Engineer: The target is a TetR family transcriptional regulator from Acetobacteraceae.

Target sequence: MTMKPKRANKPDVVKNDLLNAAGQILVTNGIQAFTLELVAKEANVSKGGLLHHFPNKKALLDGLFKREMDLFKHEIIASMEKDPVEFGRAARAYIGLNQDGAKETPVIIRHLLAAMLIDPQLSQEWIQHYWRVIRSVGLFETMTPALLLACMAADGLSLWDILEADILDQKTRDGLHGLMEQLTHESGVLRL

Starting minibinder: MSKAERNIEEAVELLRRVFSPEEVERKEKRLYRTAEKTDGKVFESGFAALSFVAVLLLAKKLRS

The two are predicted to dock like this:
């Protein structure tokens, strides 16, 4: 007699709820004000229940980082698959994740990347994982000076949007995004 | 002098080469406000201070 399991494997709903709450608390409160108590309250889970899944703050943030990096990777790949121009494709996908409204930008991943600048304990494993993802999507295979400048500018703008949201007005921000995108189509000469 | 302070002062020196004294004072205040919020830690690597300068220089170039 062949009998299928009667119960479907449930996802770990509490674990996902804790990761969702952690992402919300990080974006709302920033890394400096991030606490397990705030996350537990947001998730409607006891602190003991949180600690069962994530024994400390670092473990919770590591879990969030891993999930958000997986989402980030999938978003880059999806953007590249829709982009008909081969040259600069990975760079455009990378840069596009930092724009509002045009492509899905993982807001949580930007806050996590800023957080590792503040807390070196977070950065040891996170930096290695980040570079593995970026390498796996081929960003470095066609890196010209123009593409490098565009990606570094996108990183800087993303960081400073988290640190000081009013550093640039919207017109200037839109102009920088246009320049960054233009640079991803240039094959050689860089003029500043 | 801490590493964060050194990185901020280097950024301010770069800004002085391009921006007026009044503009530099406002930008310097932004850097020190950010340092206070993060106990200086965001500036220890140098990336945040350099990216601040880079973004502002590119924005100025774009408008010229």
């Amino acid at each position: 007699m062949t009998m299928k399991p009667k119960r479907a494997n449930k996802p770990d709903v509490v674990k996902n709820d804790l990761l969702n709450a952690a992402g919300q608390i990080l974006v709302t409160n920033g890394i400096q004000a991030f606490t397990l108590e705030l996350v537990a309250k947001e998730a409607n889970v006891s602190k003991g229940g949180l600690l069962h899944h994530f024994p400390n703050k670092k473990a919770l943030l590591d879990g969030l980082f891993k999930r958000e990096m997986d989402l980030f990777k999938h978003e880059i790949i999806a953007s590249m698959e829709k982009d008909p121009v081969e040259f600069g494709r990975a760079a455009r996908a990378y840069i596009g994740l930092n724009q509002d409204g045009a492509k899905e930008t993982p807001v949580i991943i930007r806050h996590l990347l800023a957080a590792m600048l503040i807390d070196p304990q977070l950065s040891q494993e996170w930096i290695q994982h980040y570079w593995r993802v970026i390498r796996s999507v081929g960003l470095f295979e066609t890196m010209t000076p123009a593409l490098l400048l565009a990606c570094m500018a996108a990183d800087g703008l993303s960081l400073w949007d988290i640190l000081e949201a009013d550093i640039l007005d919207q017109k200037t921000r839109d102009g920088l995004h246009g320049l960054m995108e233009q640079l991803t189509h240039e094959s050689g000469v860089l003029r500043l | 002098m801490s590493k964060a302070e050194r990185n901020i002062e280097e950024a301010v020196e770069l800004l002085r080469r391009v921006f007026s004294p009044e503009e530099v004072e406002r930008k310097e205040k932004r850097l020190y406000r950010t340092a206070e919020k993060t106990d200086g830690k965001v500036f220890e690597s140098g990336f945040a201070a350099l990216s601040f300068v880079a973004v502002l220089l590119l924005a100025k170039k774009l408008r010229s």

Analyst: All structures and binding outcomes here are computed, not measured.

Engineer: The first mutant is Lys37Arg/Leu58Phe. Binder Lys37 grazes target Gln32, Leu163 and Glu164, while binder Leu58 brushes Ala153 and Leu176. Is it predicted to strengthen or weaken binding?

Analyst: To weaken it greatly, with no reliable placement on the target. The phenylalanine ring may be too bulky, but either replacement could be responsible.

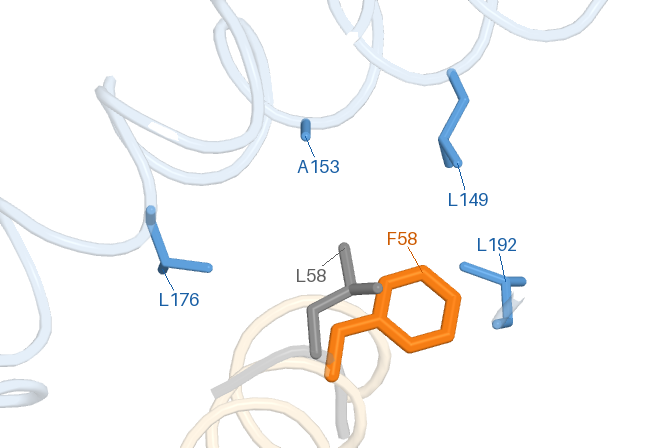
Leu58Phe overlaid on the starting pose near target Leu149, Ala153 and Leu176, with the old side chain gray, the new one orange and target residues blue. The close-ups each come from a single predicted structure, whose polar contacts are dashed; the text counts only contacts that most of the models share.

Engineer: Can you tell me whether Thr38Ser/Ala59Gly damages the interface? Thr38 rests on target Ile118, and Ala59 skims target Leu168, Thr172 and Leu176.

Analyst: Yes, binding likely suffers badly, and no dependable complex emerges. Each replacement removes a methyl group near hydrophobic target residues, and glycine may also loosen the helix.

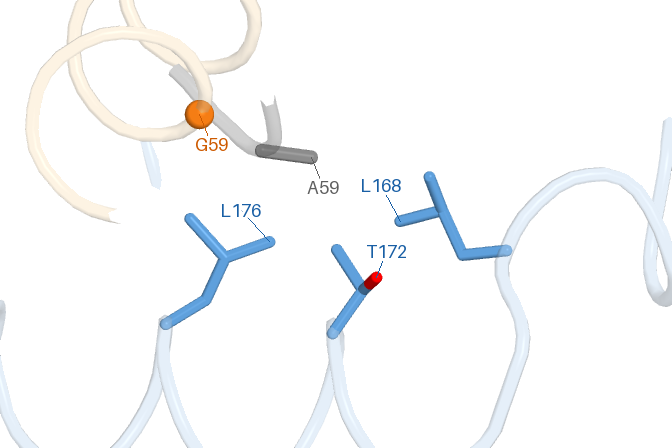
Ala59Gly with target Leu168, Thr172 and Leu176.

Engineer: Thr34 lies against target Trp160 and Leu163. If Thr34Ile were the only change, would binding stay the same?

Analyst: Yes, it is predicted to hold. Isoleucine keeps both contacts and adds Glu164, while binder Val42 and Leu62 each lose a contact, perhaps offsetting the gain.

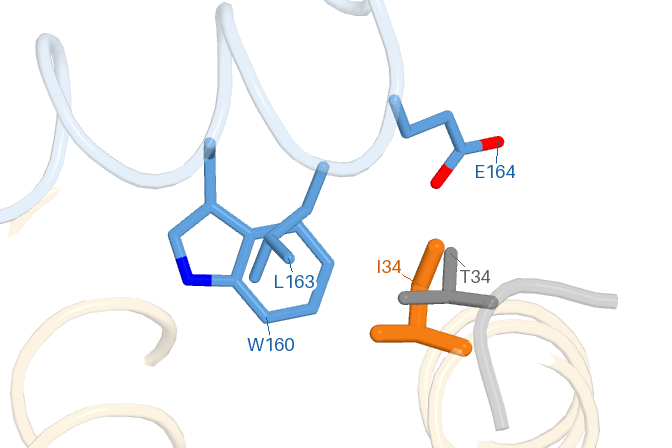
Thr34Ile with target Trp160, Leu163 and Glu164.

Engineer: Val55 nestles against target Gly156, Leu157 and Leu168. Verdict on Val55His?

Analyst: Strongly detrimental in the prediction, with no credible binding arrangement. The target helix probably approaches too closely at Gly156 to admit a larger, polar ring.

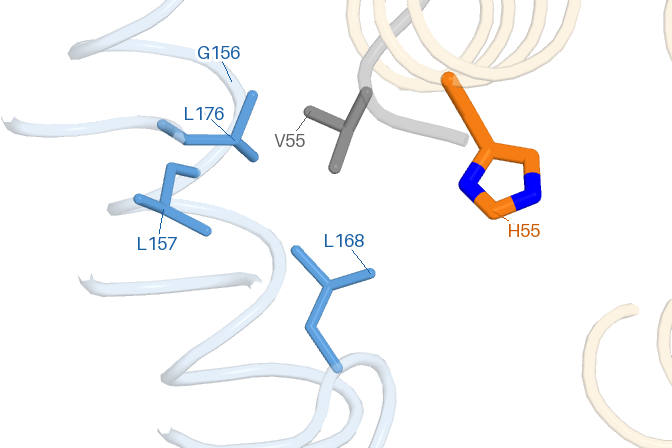
Val55His overlaid on the starting pose near target Gly156, Leu157 and Leu168.

Engineer: Lys41 touches target Ile118, and Phe52 meets target Trp160 and Ile167. Does Lys41Phe/Phe52Tyr bind more tightly?

Analyst: No, predicted binding is essentially unchanged. Phe41 spreads across target Leu117, Ile118, Asp119 and Pro120, while Tyr52 keeps only Trp160. Ile167 exchanges binder Leu56 for Arg30. These shifts may balance out.

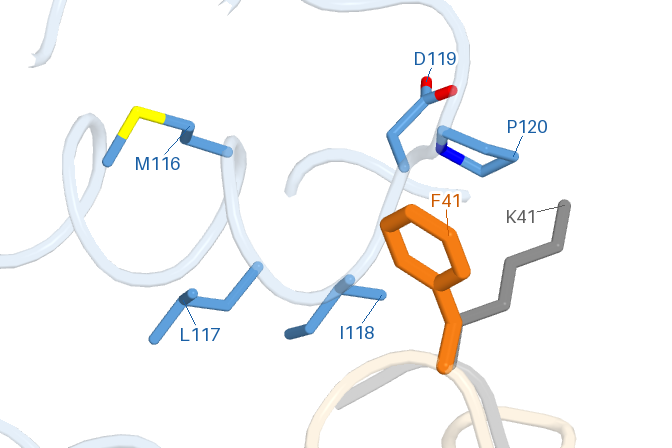
Lys41Phe with target Leu117, Ile118, Asp119 and Pro120.

Engineer: Arg63 forms a salt bridge with target Asp169 and a hydrogen bond with Thr172. Should Arg63Ser strengthen or weaken binding?

Analyst: Neither; predicted binding stays about the same, although serine makes no lasting target contact. Polar links near the binder's end may be worth little because water competes for them. The starting design remains the current lead.

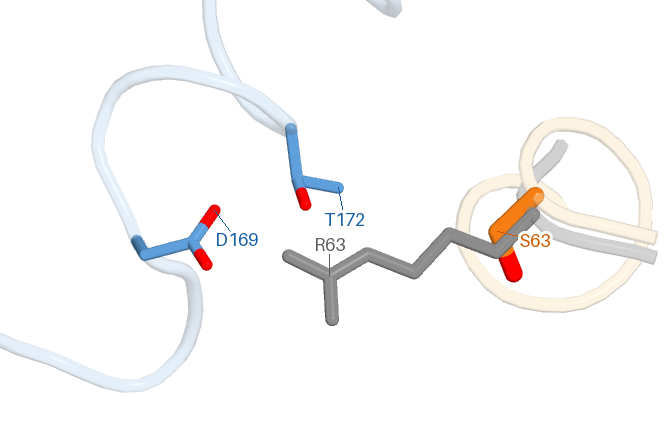
Arg63Ser with target Asp169 and Thr172.

Engineer: Does Arg30Met/Phe52Tyr harm the interface? Arg30 pairs with target Glu164 and Asp166, and Phe52 contacts Trp160 and Ile167.

Analyst: No, binding likely benefits greatly, and this becomes the current lead. Met30 lies against Trp160 and Glu164, and Tyr52 retains Trp160. Binder Thr34 gains a hydrogen bond to Glu164, and Leu58 reaches target Leu149 and Leu179, though Val55 and Leu56 each lose a contact. Covering the tryptophan may be worth more than the salt bridges, but neither replacement can take the credit alone.

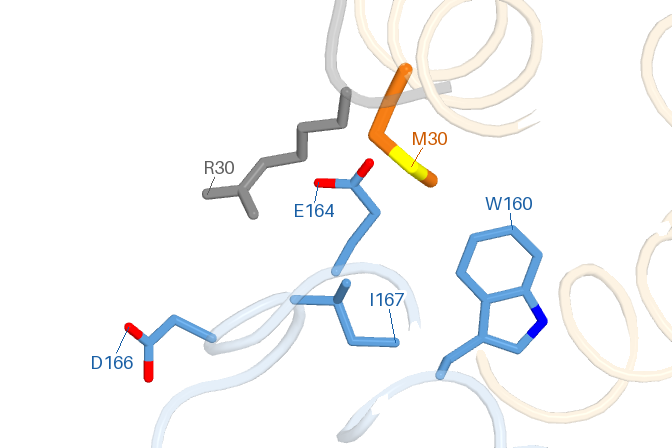
Arg30Met with target Trp160, Glu164 and Asp166.

Engineer: In the current lead, Phe47 leans on target Asp155 and Leu159. With only Phe47Ile changed, would binding stay the same?

Analyst: No, it is predicted to fall sharply. Isoleucine touches target Leu117 instead, while binder Met30 loses Trp160 and Leu58 loses Leu179. A shorter, branched side chain probably cannot cover the same surface as the flat ring.

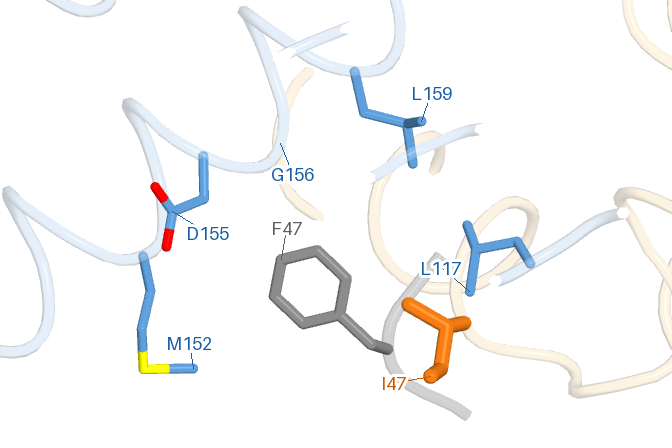
Phe47Ile with target Leu117, Asp155 and Leu159.

Engineer: The backbone of Ala48 hydrogen-bonds to target Trp160. Your verdict on Ala48Leu?

Analyst: Detrimental, by prediction. Leucine keeps that bond and adds contacts with target Leu159, Trp160 and Leu163. The contacts don't explain the decline, though crowding is possible.

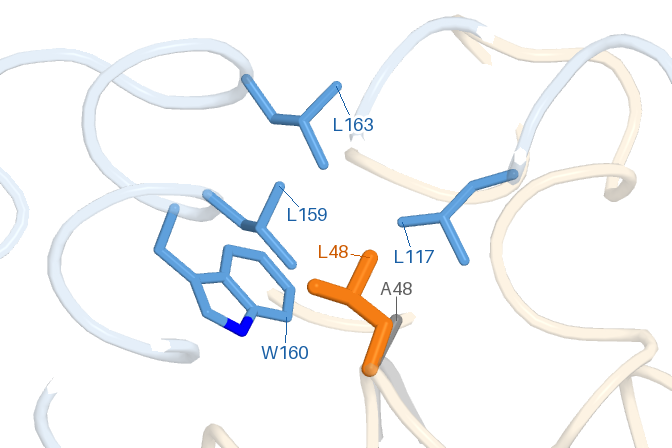
Ala48Leu with target Leu159, Trp160 and Leu163.

Engineer: Tyr52 sits against target Trp160, and Val55 against Ala153, Gly156 and Leu157. Does Tyr52Arg/Val55Glu bind more tightly than the current lead?

Analyst: No, predicted binding is far weaker, without a trustworthy docked structure. Burying charges on this nonpolar surface is probably costly. That fits the histidine result at 55, although the two effects here cannot be separated.

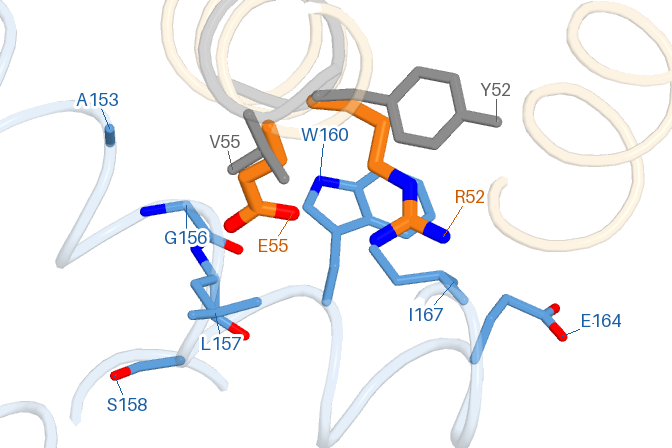
Tyr52Arg/Val55Glu overlaid on the preceding lead's pose near target Ala153, Gly156, Leu157 and Trp160.

Engineer: Lys61 only just reaches target Arg191. Is Lys61His expected to strengthen or weaken binding?

Analyst: Neither; predicted binding holds level, so the current lead stays. Histidine contacts target Leu179, Leu190 and Arg191 and hydrogen-bonds to Arg191's backbone. The target's tail may be too mobile for these contacts to add much.

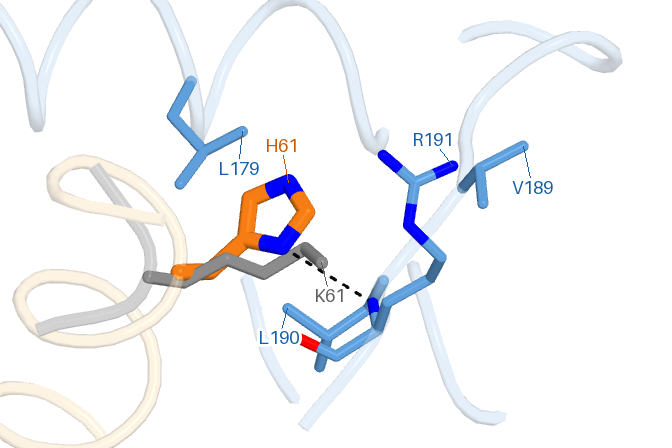
Lys61His with target Leu179, Leu190 and Arg191.

Engineer: Phe43, in a binder loop, touches target Trp160. Would Phe43Tyr damage the interface?

Analyst: Yes, binding likely suffers severely. Tyrosine still meets Trp160, but binder Thr34 loses its hydrogen bond to target Glu164. The hydroxyl may disturb local packing, though the contacts hardly account for so large a drop.

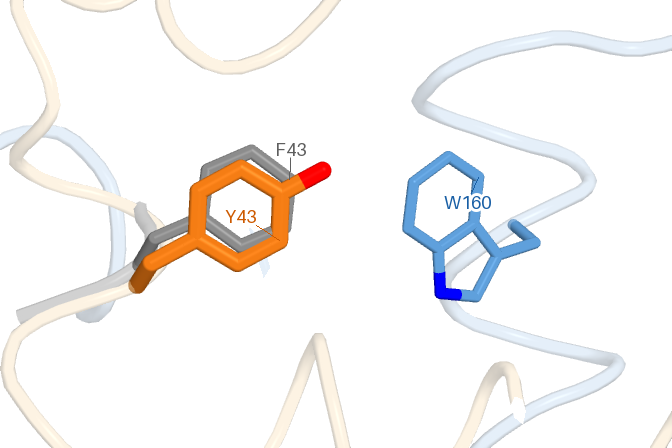
Phe43Tyr with target Trp160.

Engineer: Lys37 now has a salt bridge to target Glu164, and Ala48 has its backbone bond to Trp160. Would Lys37Arg/Ala48Met leave binding the same?

Analyst: No, it is predicted to drop steeply. Arginine keeps the bridge and bonds to target Leu163's backbone. Methionine keeps the backbone bond and touches target Leu117, Leu159, Trp160 and Leu163, but binder Val55 loses Gly156. As with leucine, bulk at 48 may wedge the helices apart, although Arg37 could share the blame.

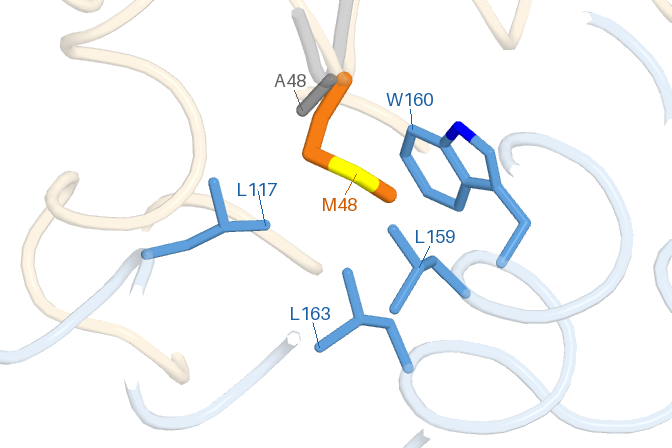
Ala48Met with target Leu117, Leu159, Trp160 and Leu163.

Engineer: Leu58 contacts target Leu149 and Leu179, and Leu62 covers Gly175, Leu176 and Leu179. Verdict on Leu58Phe/Leu62Ser?

Analyst: Predicted to be highly detrimental, with no convincing placement. Serine gives up hydrophobic surface, and phenylalanine may overfill its site. Both mutants carrying Phe58 fare poorly, but each includes another replacement.

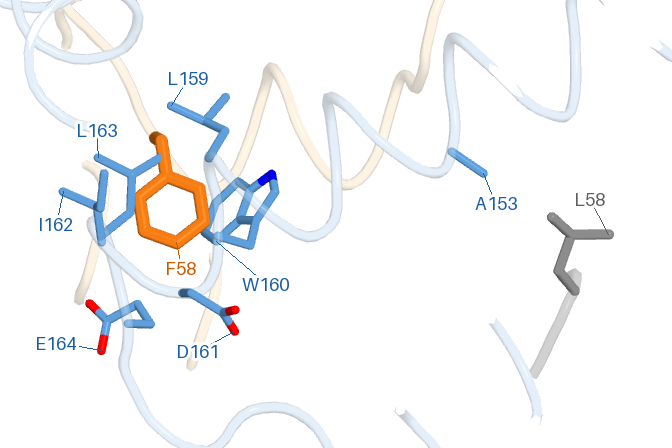
Leu58Phe overlaid on the preceding lead's pose, with target Ala153, Leu159, Trp160 and Leu163.

Engineer: Leu56 makes only glancing contact with target Leu168. Does Leu56Met bind more tightly?

Analyst: Yes, much more tightly in the prediction, making it the current lead. Methionine reaches target Trp160, which loses contact with binder Leu31, Thr34 and Phe43. Binder Lys37 bonds to Leu163's backbone, Ser51 meets target Asp155, and Tyr52 adds Leu159. The longer, flexible side chain probably lets the helix settle more favorably around the tryptophan.

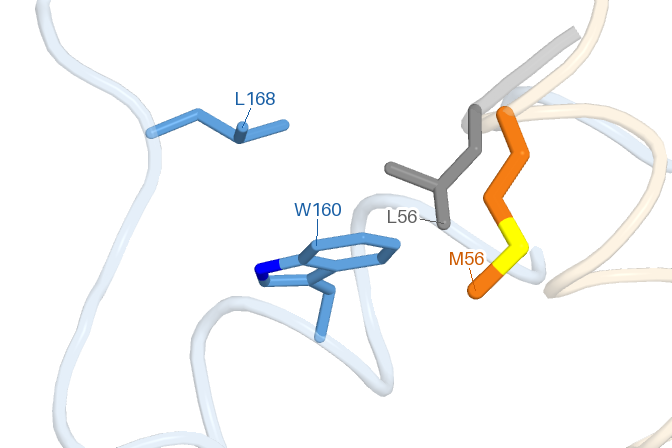
Leu56Met with target Trp160 and Leu168.

Engineer: Tyr52 now touches target Leu159, Trp160 and Glu164, and hydrogen-bonds to Glu164. Is Tyr52Phe predicted to strengthen or weaken binding?

Analyst: To weaken it. Phenylalanine contacts target Gly156, Leu159 and Trp160 but cannot make the hydrogen bond. Binder Thr34 also loses its packing against Glu164, and Lys37 its bond to Leu163. In this setting, the hydroxyl seems to secure that polar edge.

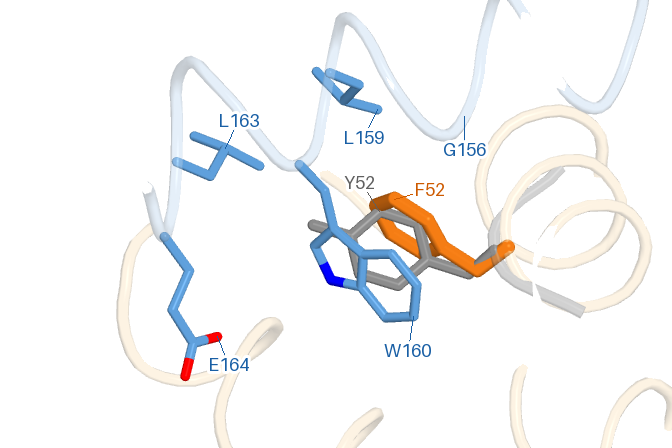
Tyr52Phe with target Gly156, Leu159, Trp160 and Glu164.

Engineer: Leu58 sits among target Leu149, Ala153 and Leu183. Can you say whether Leu58Val hurts the interface?

Analyst: Yes, binding likely suffers greatly. Valine touches only target Leu176, while binder Leu50 loses Met152 and Met56 loses Trp160. Valine is probably too short for a pocket that appears to suit leucine's size and shape.

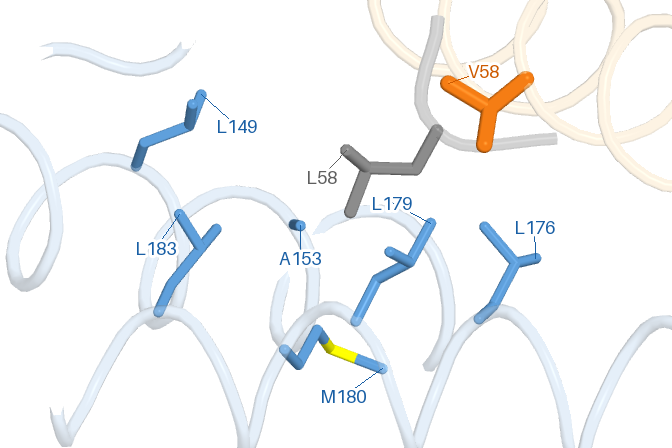
Leu58Val with target Leu149, Ala153, Leu176 and Leu183.

Engineer: Which design comes out best?

Analyst: The one carrying Arg30Met/Phe52Tyr/Leu56Met, with a confidently modelled interface and far better predicted binding than the start.

Final sequence: MSKAERNIEEAVELLRRVFSPEEVERKEKMLYRTAEKTDGKVFESGFAALSYVAVMLLAKKLRS

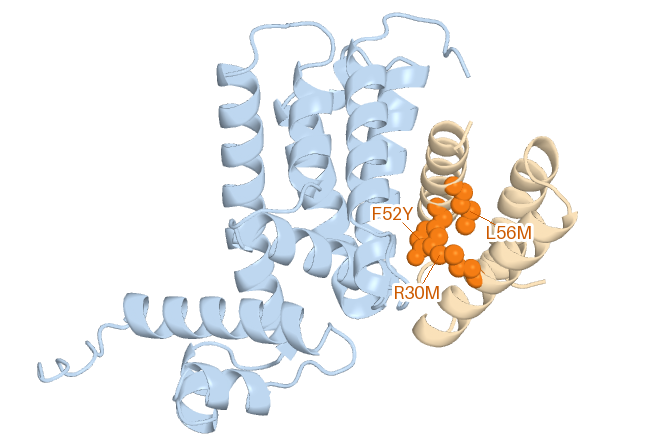
The whole final complex, with the target pale blue, the binder pale orange and side chains that differ from the start as orange spheres.

Engineer: What does this target want from a binder?

Analyst: The predictions favor surrounding target Trp160 with flexible methionines at binder positions 30 and 56 and a tyrosine at 52, whose hydroxyl reaches target Glu164. Along the neighboring hydrophobic surface, they favor binder Phe47 near target Met152 and Asp155, compact Val55 against Gly156, and leucines at 58 and probably 62 among the target's leucines. Binder position 48 is best kept small, and 43 as phenylalanine.

They disfavor polar or charged bulk at 55, resizing Leu58, and trimming Thr38 and Ala59 together. Binder positions 34, 61 and 63 tolerate the replacements tried, and 41 may too. Close fit appears to matter more than extra contacts or outlying salt bridges.